Engineer: The target is a Knr4/Smi1-like domain-containing protein from Gammaproteobacteria: MHLPEEAEEVLRSNVKLCFDSKFLVTEKDAKWFQKNLGLGDPNSAFVAFYTITAFPPAGNGAELLTLESILENSAEDVKELPQGVGTRFVRLTSFEGEGAYYFDVETDKVYDVAWGEESELVNGRLSPLAECFFDFLAKYYKKT

The starting minibinder is: GLEEIIDTGYDAIRYFVYDLGLSTSQAMINVEKVVQENYNLTRKEFYEVMAEVYKRFKALEAALQ

Predicted starting complex, target first:
Amino acid sequence: MHLPEEAEEVLRSNVKLCFDSKFLVTEKDAKWFQKNLGLGDPNSAFVAFYTITAFPPAGNGAELLTLESILENSAEDVKELPQGVGTRFVRLTSFEGEGAYYFDVETDKVYDVAWGEESELVNGRLSPLAECFFDFLAKYYKKT
Amino acid sequence: GLEEIIDTGYDAIRYFVYDLGLSTSQAMINVEKVVQENYNLTRKEFYEVMAEVYKRFKALEAALQ
Repeated sequence: MHLPEEAEEVLRSNVKLCFDSKFLVTEKDAKWFQKNLGLGDPNSAFVAFYTITAFPPAGNGAELLTLESILENSAEDVKELPQGVGTRFVRLTSFEGEGAYYFDVETDKVYDVAWGEESELVNGRLSPLAECFFDFLAKYYKKT
Repeated sequence: GLEEIIDTGYDAIRYFVYDLGLSTSQAMINVEKVVQENYNLTRKEFYEVMAEVYKRFKALEAALQ
């Protein structure tokens, strides 16, 4: 019960976008996420989603990056954006259109952050797009 | 400096939105292309230009409502 039904259904319909079954979430994967992203919960929906999803399917909103891209972009964001971006707040999308989505590794919340509003994000002044990553995925993959 | 480039981007987004009728989101995508194609910017400079263009445009939108 690590992913919402909406996300599971889309992934089942797009198995070519998922890792082989041998890449299912393990304790080793959870420890890797903790070490590299600071996620403390091995059962988080973020860990569950990104250990089994090679290429996130299209959903309701900006295109989600692969995990590789999230990590690469986080390293660059650390250099160029306010302190906390690229470490606590990892970017889930490219800068496309009006901004980007960010995931807070400490609170599990997701934010829709406009260009130039990253300081408001790190200062806690933005309202989240979703209260947790599980709920974000449910909304992102909800049929419309 | 960056001010000239910001002015170019701001002129571009106003053209895309008000003359061509693009959404703000699509207009910003096109502004990215204009800036990238015409200027050799570092990643930090590129972000600063785009952020300031967007900030100015949102201020304009607010003023026109």

Analyst: All structures and binding outcomes here are computed predictions, not measurements.

Engineer: Is the binder variant S25E+R43K an upgrade or a downgrade?

Analyst: Neither; a sideways move is predicted. In binder helix 2, S25 rests against target E98, and glutamate puts like charges together there. In helix 3, R43 forms salt bridges with target E76 and E80, while lysine keeps only the one to E76. The contacts don't explain why this is tolerated. The starting design remains the running best.

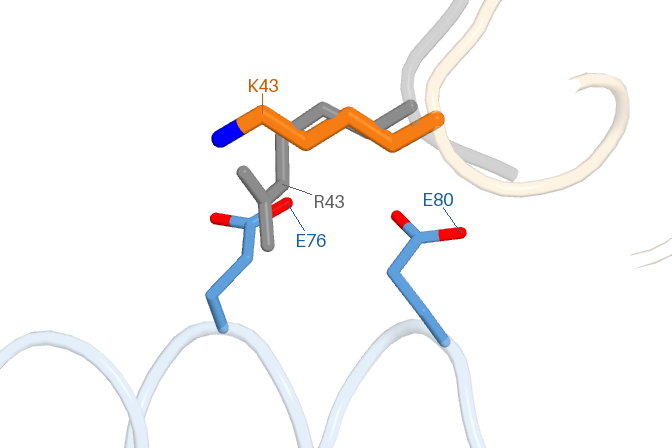
Binder R43K near target E76 and E80, with the old side chain gray, the new one orange and target residues blue. Only one of the repeated predictions is pictured each time, with dashes for its possible hydrogen bonds; the text counts only contacts that most of the models share.

Engineer: Is binding preserved in T24V+M28N?

Analyst: No, predicted binding falls sharply. In helix 2, binder T24 lies against target E98, and M28 against target G97 and W115. The variant has no reliable placement, but short, polar asparagine may cover the tryptophan poorly.

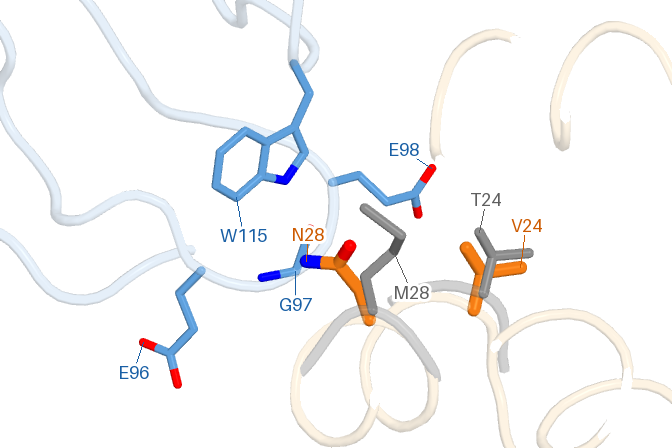
Binder T24V+M28N overlaid on the earlier pose, near target G97, E98 and W115.

Engineer: Summarise what T24N+M50L does to binding.

Analyst: Reduced binding is predicted. Binder T24 meets target E98, and M50, in helix 3, meets target W115. Reshaping either side chain could spoil the fit, but the new contacts are uncertain.

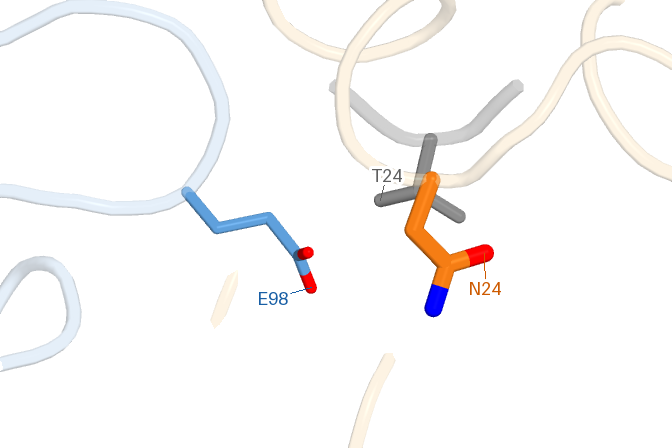
Binder T24N beside target E98.

Engineer: Is M28K+Y47R predicted to be the better binder?

Analyst: No, predicted far worse, with no dependable pose. Binder Y47, in helix 3, nestles against target L81, F95, W115 and E118, hydrogen-bonding to E118 and the G116 backbone. Both mutations bring charge to positions beside target W115, which probably suits uncharged neighbours better.

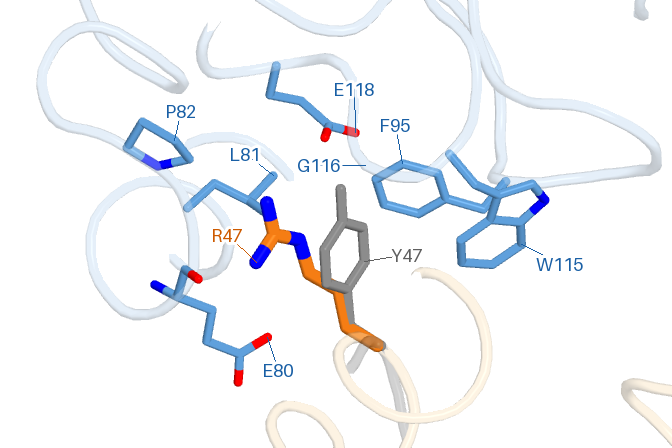
Binder Y47R overlaid on the earlier pose, near target L81, F95, W115 and E118.

Engineer: Does Y47R+K58I strengthen binding?

Analyst: No, modelled binding gets weaker, and the binder's placement is unclear. Binder K58, further along helix 3, only grazes target E98, so losing the Y47 ring and hydroxyl seems the likelier cause.

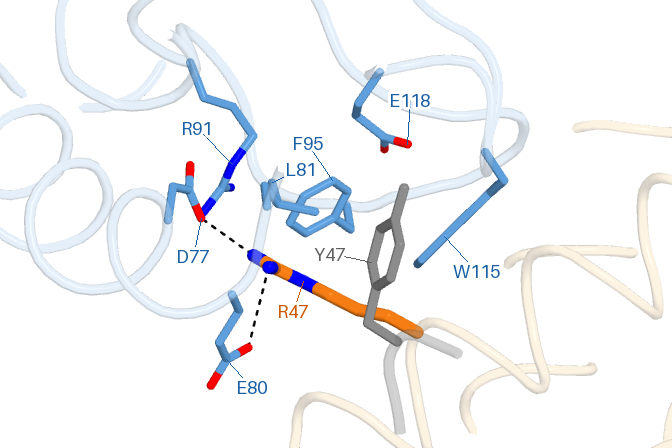
Binder Y47R among target L81, F95, W115 and E118.

Engineer: Should I expect I29R+Y47E to boost binding?

Analyst: No, expect a steep decline. Binder I29, in helix 2, just brushes target G97. No trustworthy pose emerges, but glutamate at 47 would plausibly sacrifice hydrophobic packing and repel target E118.

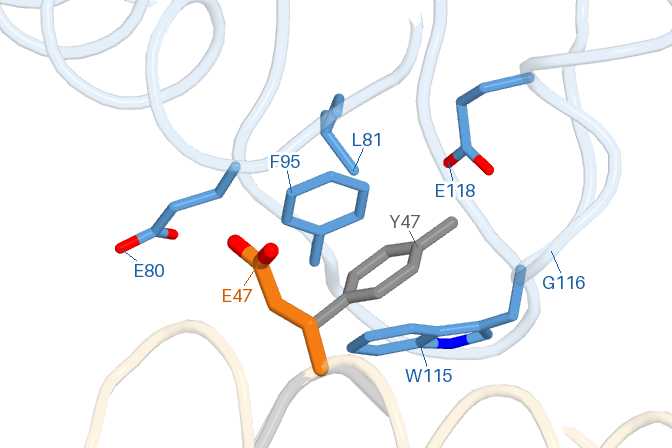
Binder Y47E overlaid on the earlier pose, near target F95, W115 and E118.

Engineer: Is S25Y+R43K an upgrade or a downgrade?

Analyst: A large predicted downgrade. R43K is tolerated alongside S25E, so the difference lies at binder position 25. A bulky ring may not fit against the target loop carrying E98, though the new geometry is unresolved.

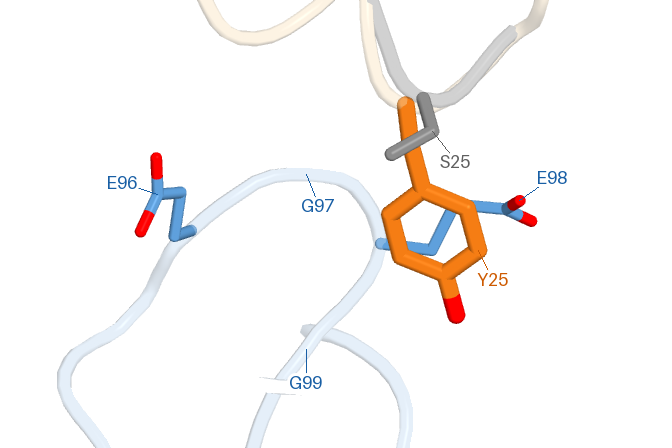
Binder S25Y overlaid on the earlier pose, near target E96, G97 and E98.

Engineer: Does E32D+Y54L preserve binding?

Analyst: Yes, predicted binding is essentially preserved. Binder Y54, in helix 3, contacts target E98, A114 and W115 and hydrogen-bonds to E98. Leucine keeps only the packing against E98 and W115. Binder position 32, in helix 2, makes little contact either way. Binder M28 loses its packing on target W115, while binder K58 gains a salt bridge to target E117, perhaps compensating. The starting design is still the running best.

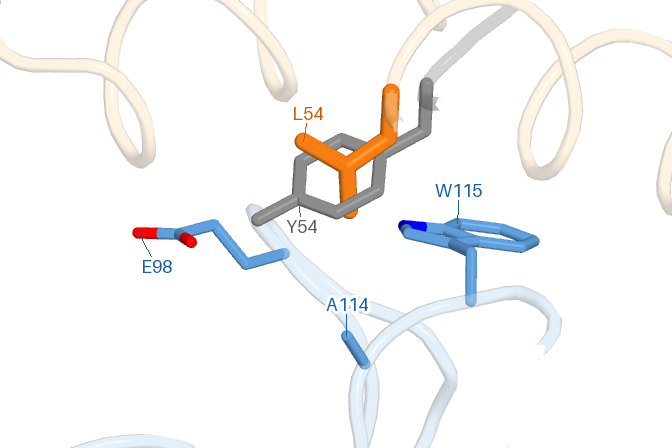
Binder Y54L beside target E98, A114 and W115.

Engineer: Sum up the effect of M28Q+R43Y.

Analyst: Greatly reduced binding is predicted. The binder gives up both the methionine against target W115 and the salt bridges to target E76 and E80. Without a credible pose, I can't separate those losses.

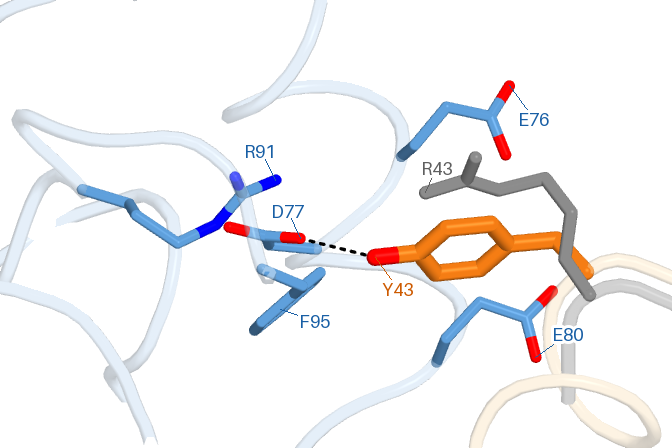
Binder R43Y near target E76, D77, E80 and F95.

Engineer: Is S25I+N30D predicted to bind better?

Analyst: No, predicted much worse, and its placement is uncertain. Binder N30, in helix 2, has no lasting target contact, so I suspect branched isoleucine fits badly beside target E98. Extra negative charge near an acidic target could also hurt.

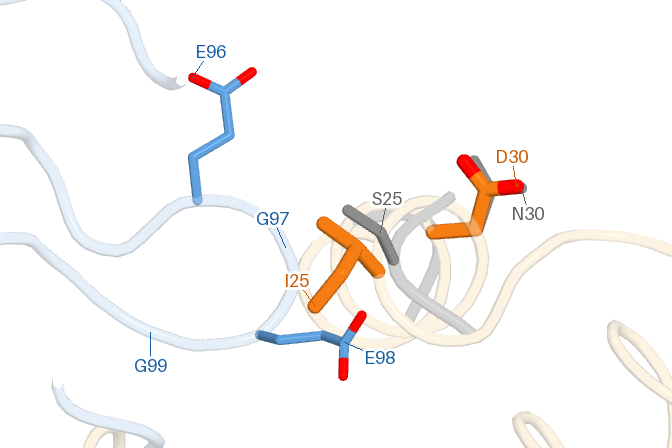
Binder S25I+N30D overlaid on the earlier pose, near target E96, G97 and E98.

Engineer: Does T24P+M28K make binding stronger?

Analyst: No, computed binding weakens, leaving no clear pose. Proline may disturb binder helix 2 beside target E98, and lysine may be a poor substitute for methionine against target G97 and W115.

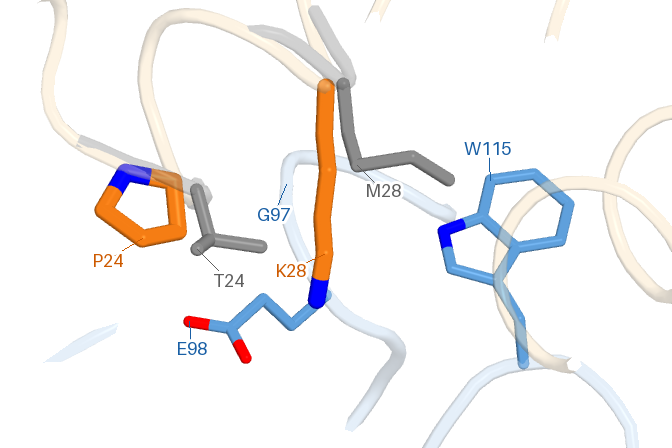
Binder T24P+M28K overlaid on the earlier pose, near target G97, E98 and W115.

Engineer: Should I expect a boost from S25R+Y47L?

Analyst: Yes, a boost is predicted, and this becomes the running best. Binder R25 skims target G61, A62, E96, G97 and E98, where its positive charge may suit the acidic loop. Binder L47 still packs against target L81 and F95 but lacks tyrosine's hydrogen bonds. Binder R43 gains a salt bridge to target D77, while binder A51 eases away from target W115. These contacts only partly explain the gain.

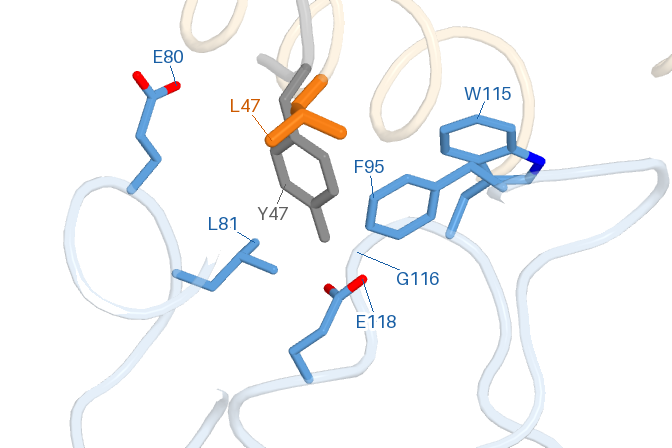
Binder Y47L among target L81, F95, W115 and E118.

Engineer: On that background, is E32K+A51V an upgrade or a downgrade?

Analyst: A predicted upgrade, and the new running best. Binder E32 hardly reaches the target, whereas lysine forms a salt bridge with target E96 and a hydrogen bond to the F95 backbone. In helix 3, the larger V51 settles against target W115 and G116. Binder R25 also closes onto target E98, though binder L47 loses target L81. Both charge matching and fuller packing plausibly help.

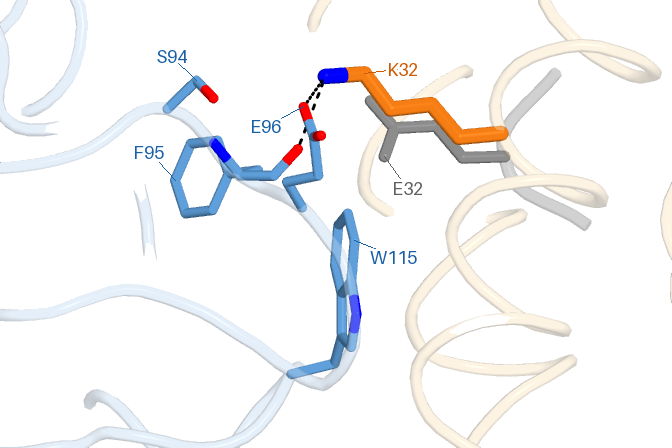
Binder E32K near target F95, E96 and W115.

Engineer: Is binding preserved with R25H+L47T?

Analyst: No, it is predicted to drop heavily, with no settled pose. Histidine may lack arginine's reach and charge beside target E98, and threonine offers target F95 less hydrophobic surface than leucine.

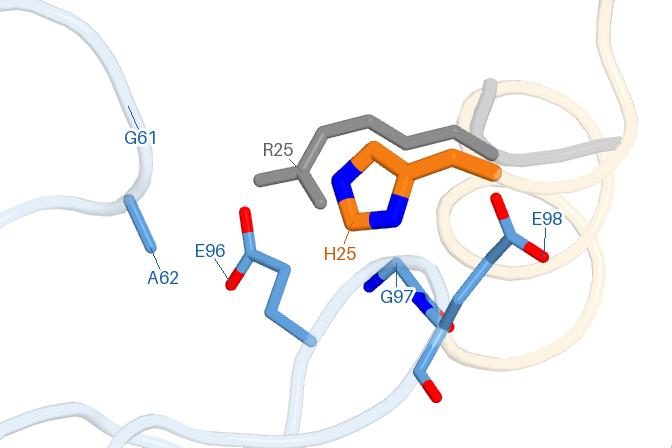
Binder R25H overlaid on the earlier pose, near target E96, G97 and E98.

Engineer: Summarise the binding consequence of R43Y+L47Y.

Analyst: Enhanced binding is predicted, so both mutations join the running best. Binder Y43 trades arginine's salt bridges for a hydrogen bond to target D77 and packing against E80 and F95, also removing a positive charge near target R91. Restored binder Y47 regains target L81, W115 and E118, along with its hydrogen bonds. Either mutation may drive the gain, and the earlier decline with R43Y may reflect M28Q or the different background.

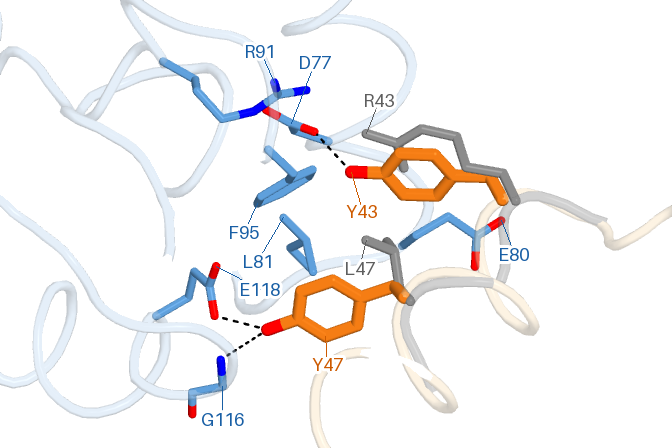
Binder R43Y+L47Y among target D77, E80, L81, F95 and E118.

Engineer: Is Y18K+Y43R predicted to be the better binder?

Analyst: No, predicted worse. Binder position 18, in helix 1, makes no consistent target contact either way. Arginine at 43 loses the hydrogen bond to target D77 and the packing on E80 and F95, lying instead against target E76, near positively charged R91. Binder F46 also loses its packing against target W115. This suggests tyrosine suits position 43 better here.

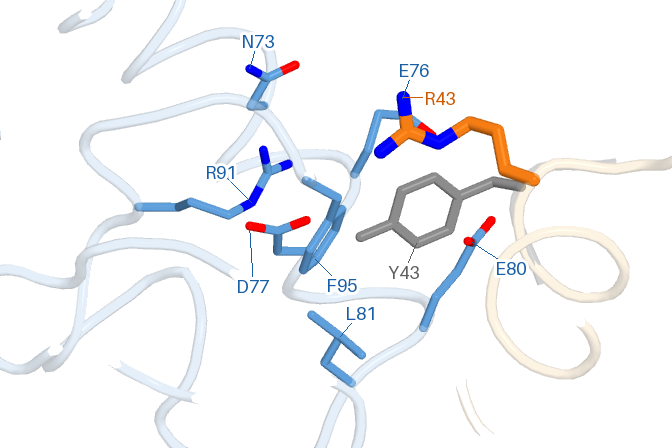
Binder Y43R near target E76, D77, E80, R91 and F95.

Engineer: Does F46Y+Y54K strengthen binding?

Analyst: No, predicted binding gets much weaker. Both original helix 3 rings lean on target W115. The variant can't be placed with confidence, but an added hydroxyl and a charge may make that patch too polar.

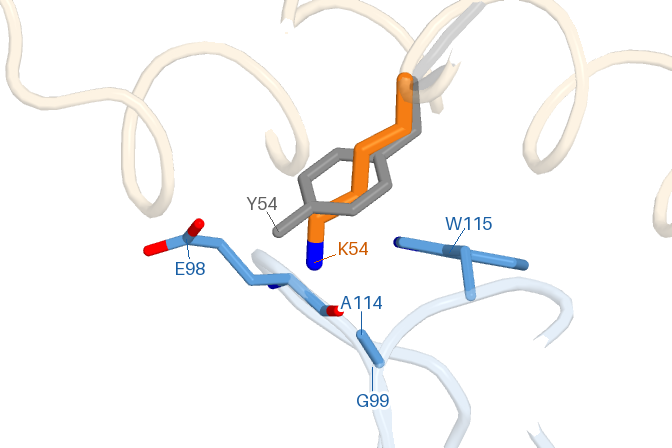
Binder Y54K overlaid on the earlier pose, near target E98, A114 and W115.

Engineer: Should I expect R25I+Y54L to boost binding?

Analyst: No, expect a large decline, with the new contacts undetermined. The binder loses a positive charge near the target's acidic loop and the hydrogen bond to target E98. Y54L is tolerated earlier, while both variants with I25 fare badly, so isoleucine is the stronger suspect.

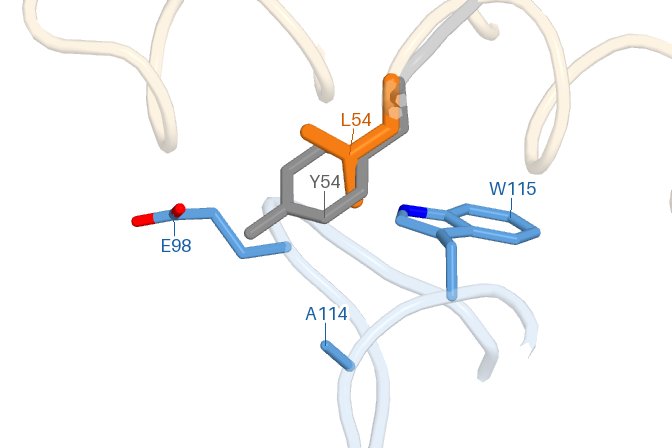
Binder Y54L overlaid on the earlier pose, near target E98, A114 and W115.

Engineer: Which design is best overall?

Analyst: The one carrying S25R+E32K+R43Y+A51V, with Y47 restored, is predicted to bind far better than the start: GLEEIIDTGYDAIRYFVYDLGLSTRQAMINVKKVVQENYNLTYKEFYEVMVEVYKRFKALEAALQ

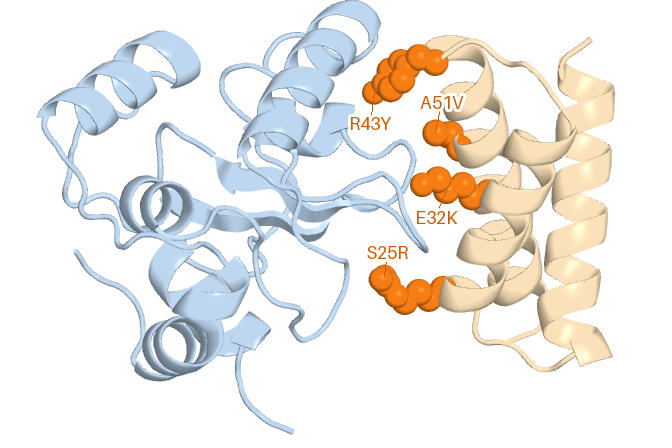
The whole final complex, with the target pale blue, the binder pale orange and side chains that differ from the start as orange spheres.

Engineer: What does this target want from a binder?

Analyst: The predictions favor hydrophobic and aromatic cover for target W115, supplied by binder M28, F46, Y47, M50, V51 and Y54. Tyrosines at binder positions 43, 47 and 54 combine packing with hydrogen bonds to target D77, E118 and E98 respectively, although leucine can be tolerated at 47 or 54. Along the target's acidic loop, the favored binder has K32 pairing with target E96, a flexible R25 nearby, and T24 and I29 providing packing.

The predictions argue against rings or isoleucine at binder position 25, polar replacements for M28, and charged residues or threonine at 47. Replacing T24 or making 46 and 54 more polar also looks risky. Because the mutations come in pairs, most of these single-position preferences remain inferences.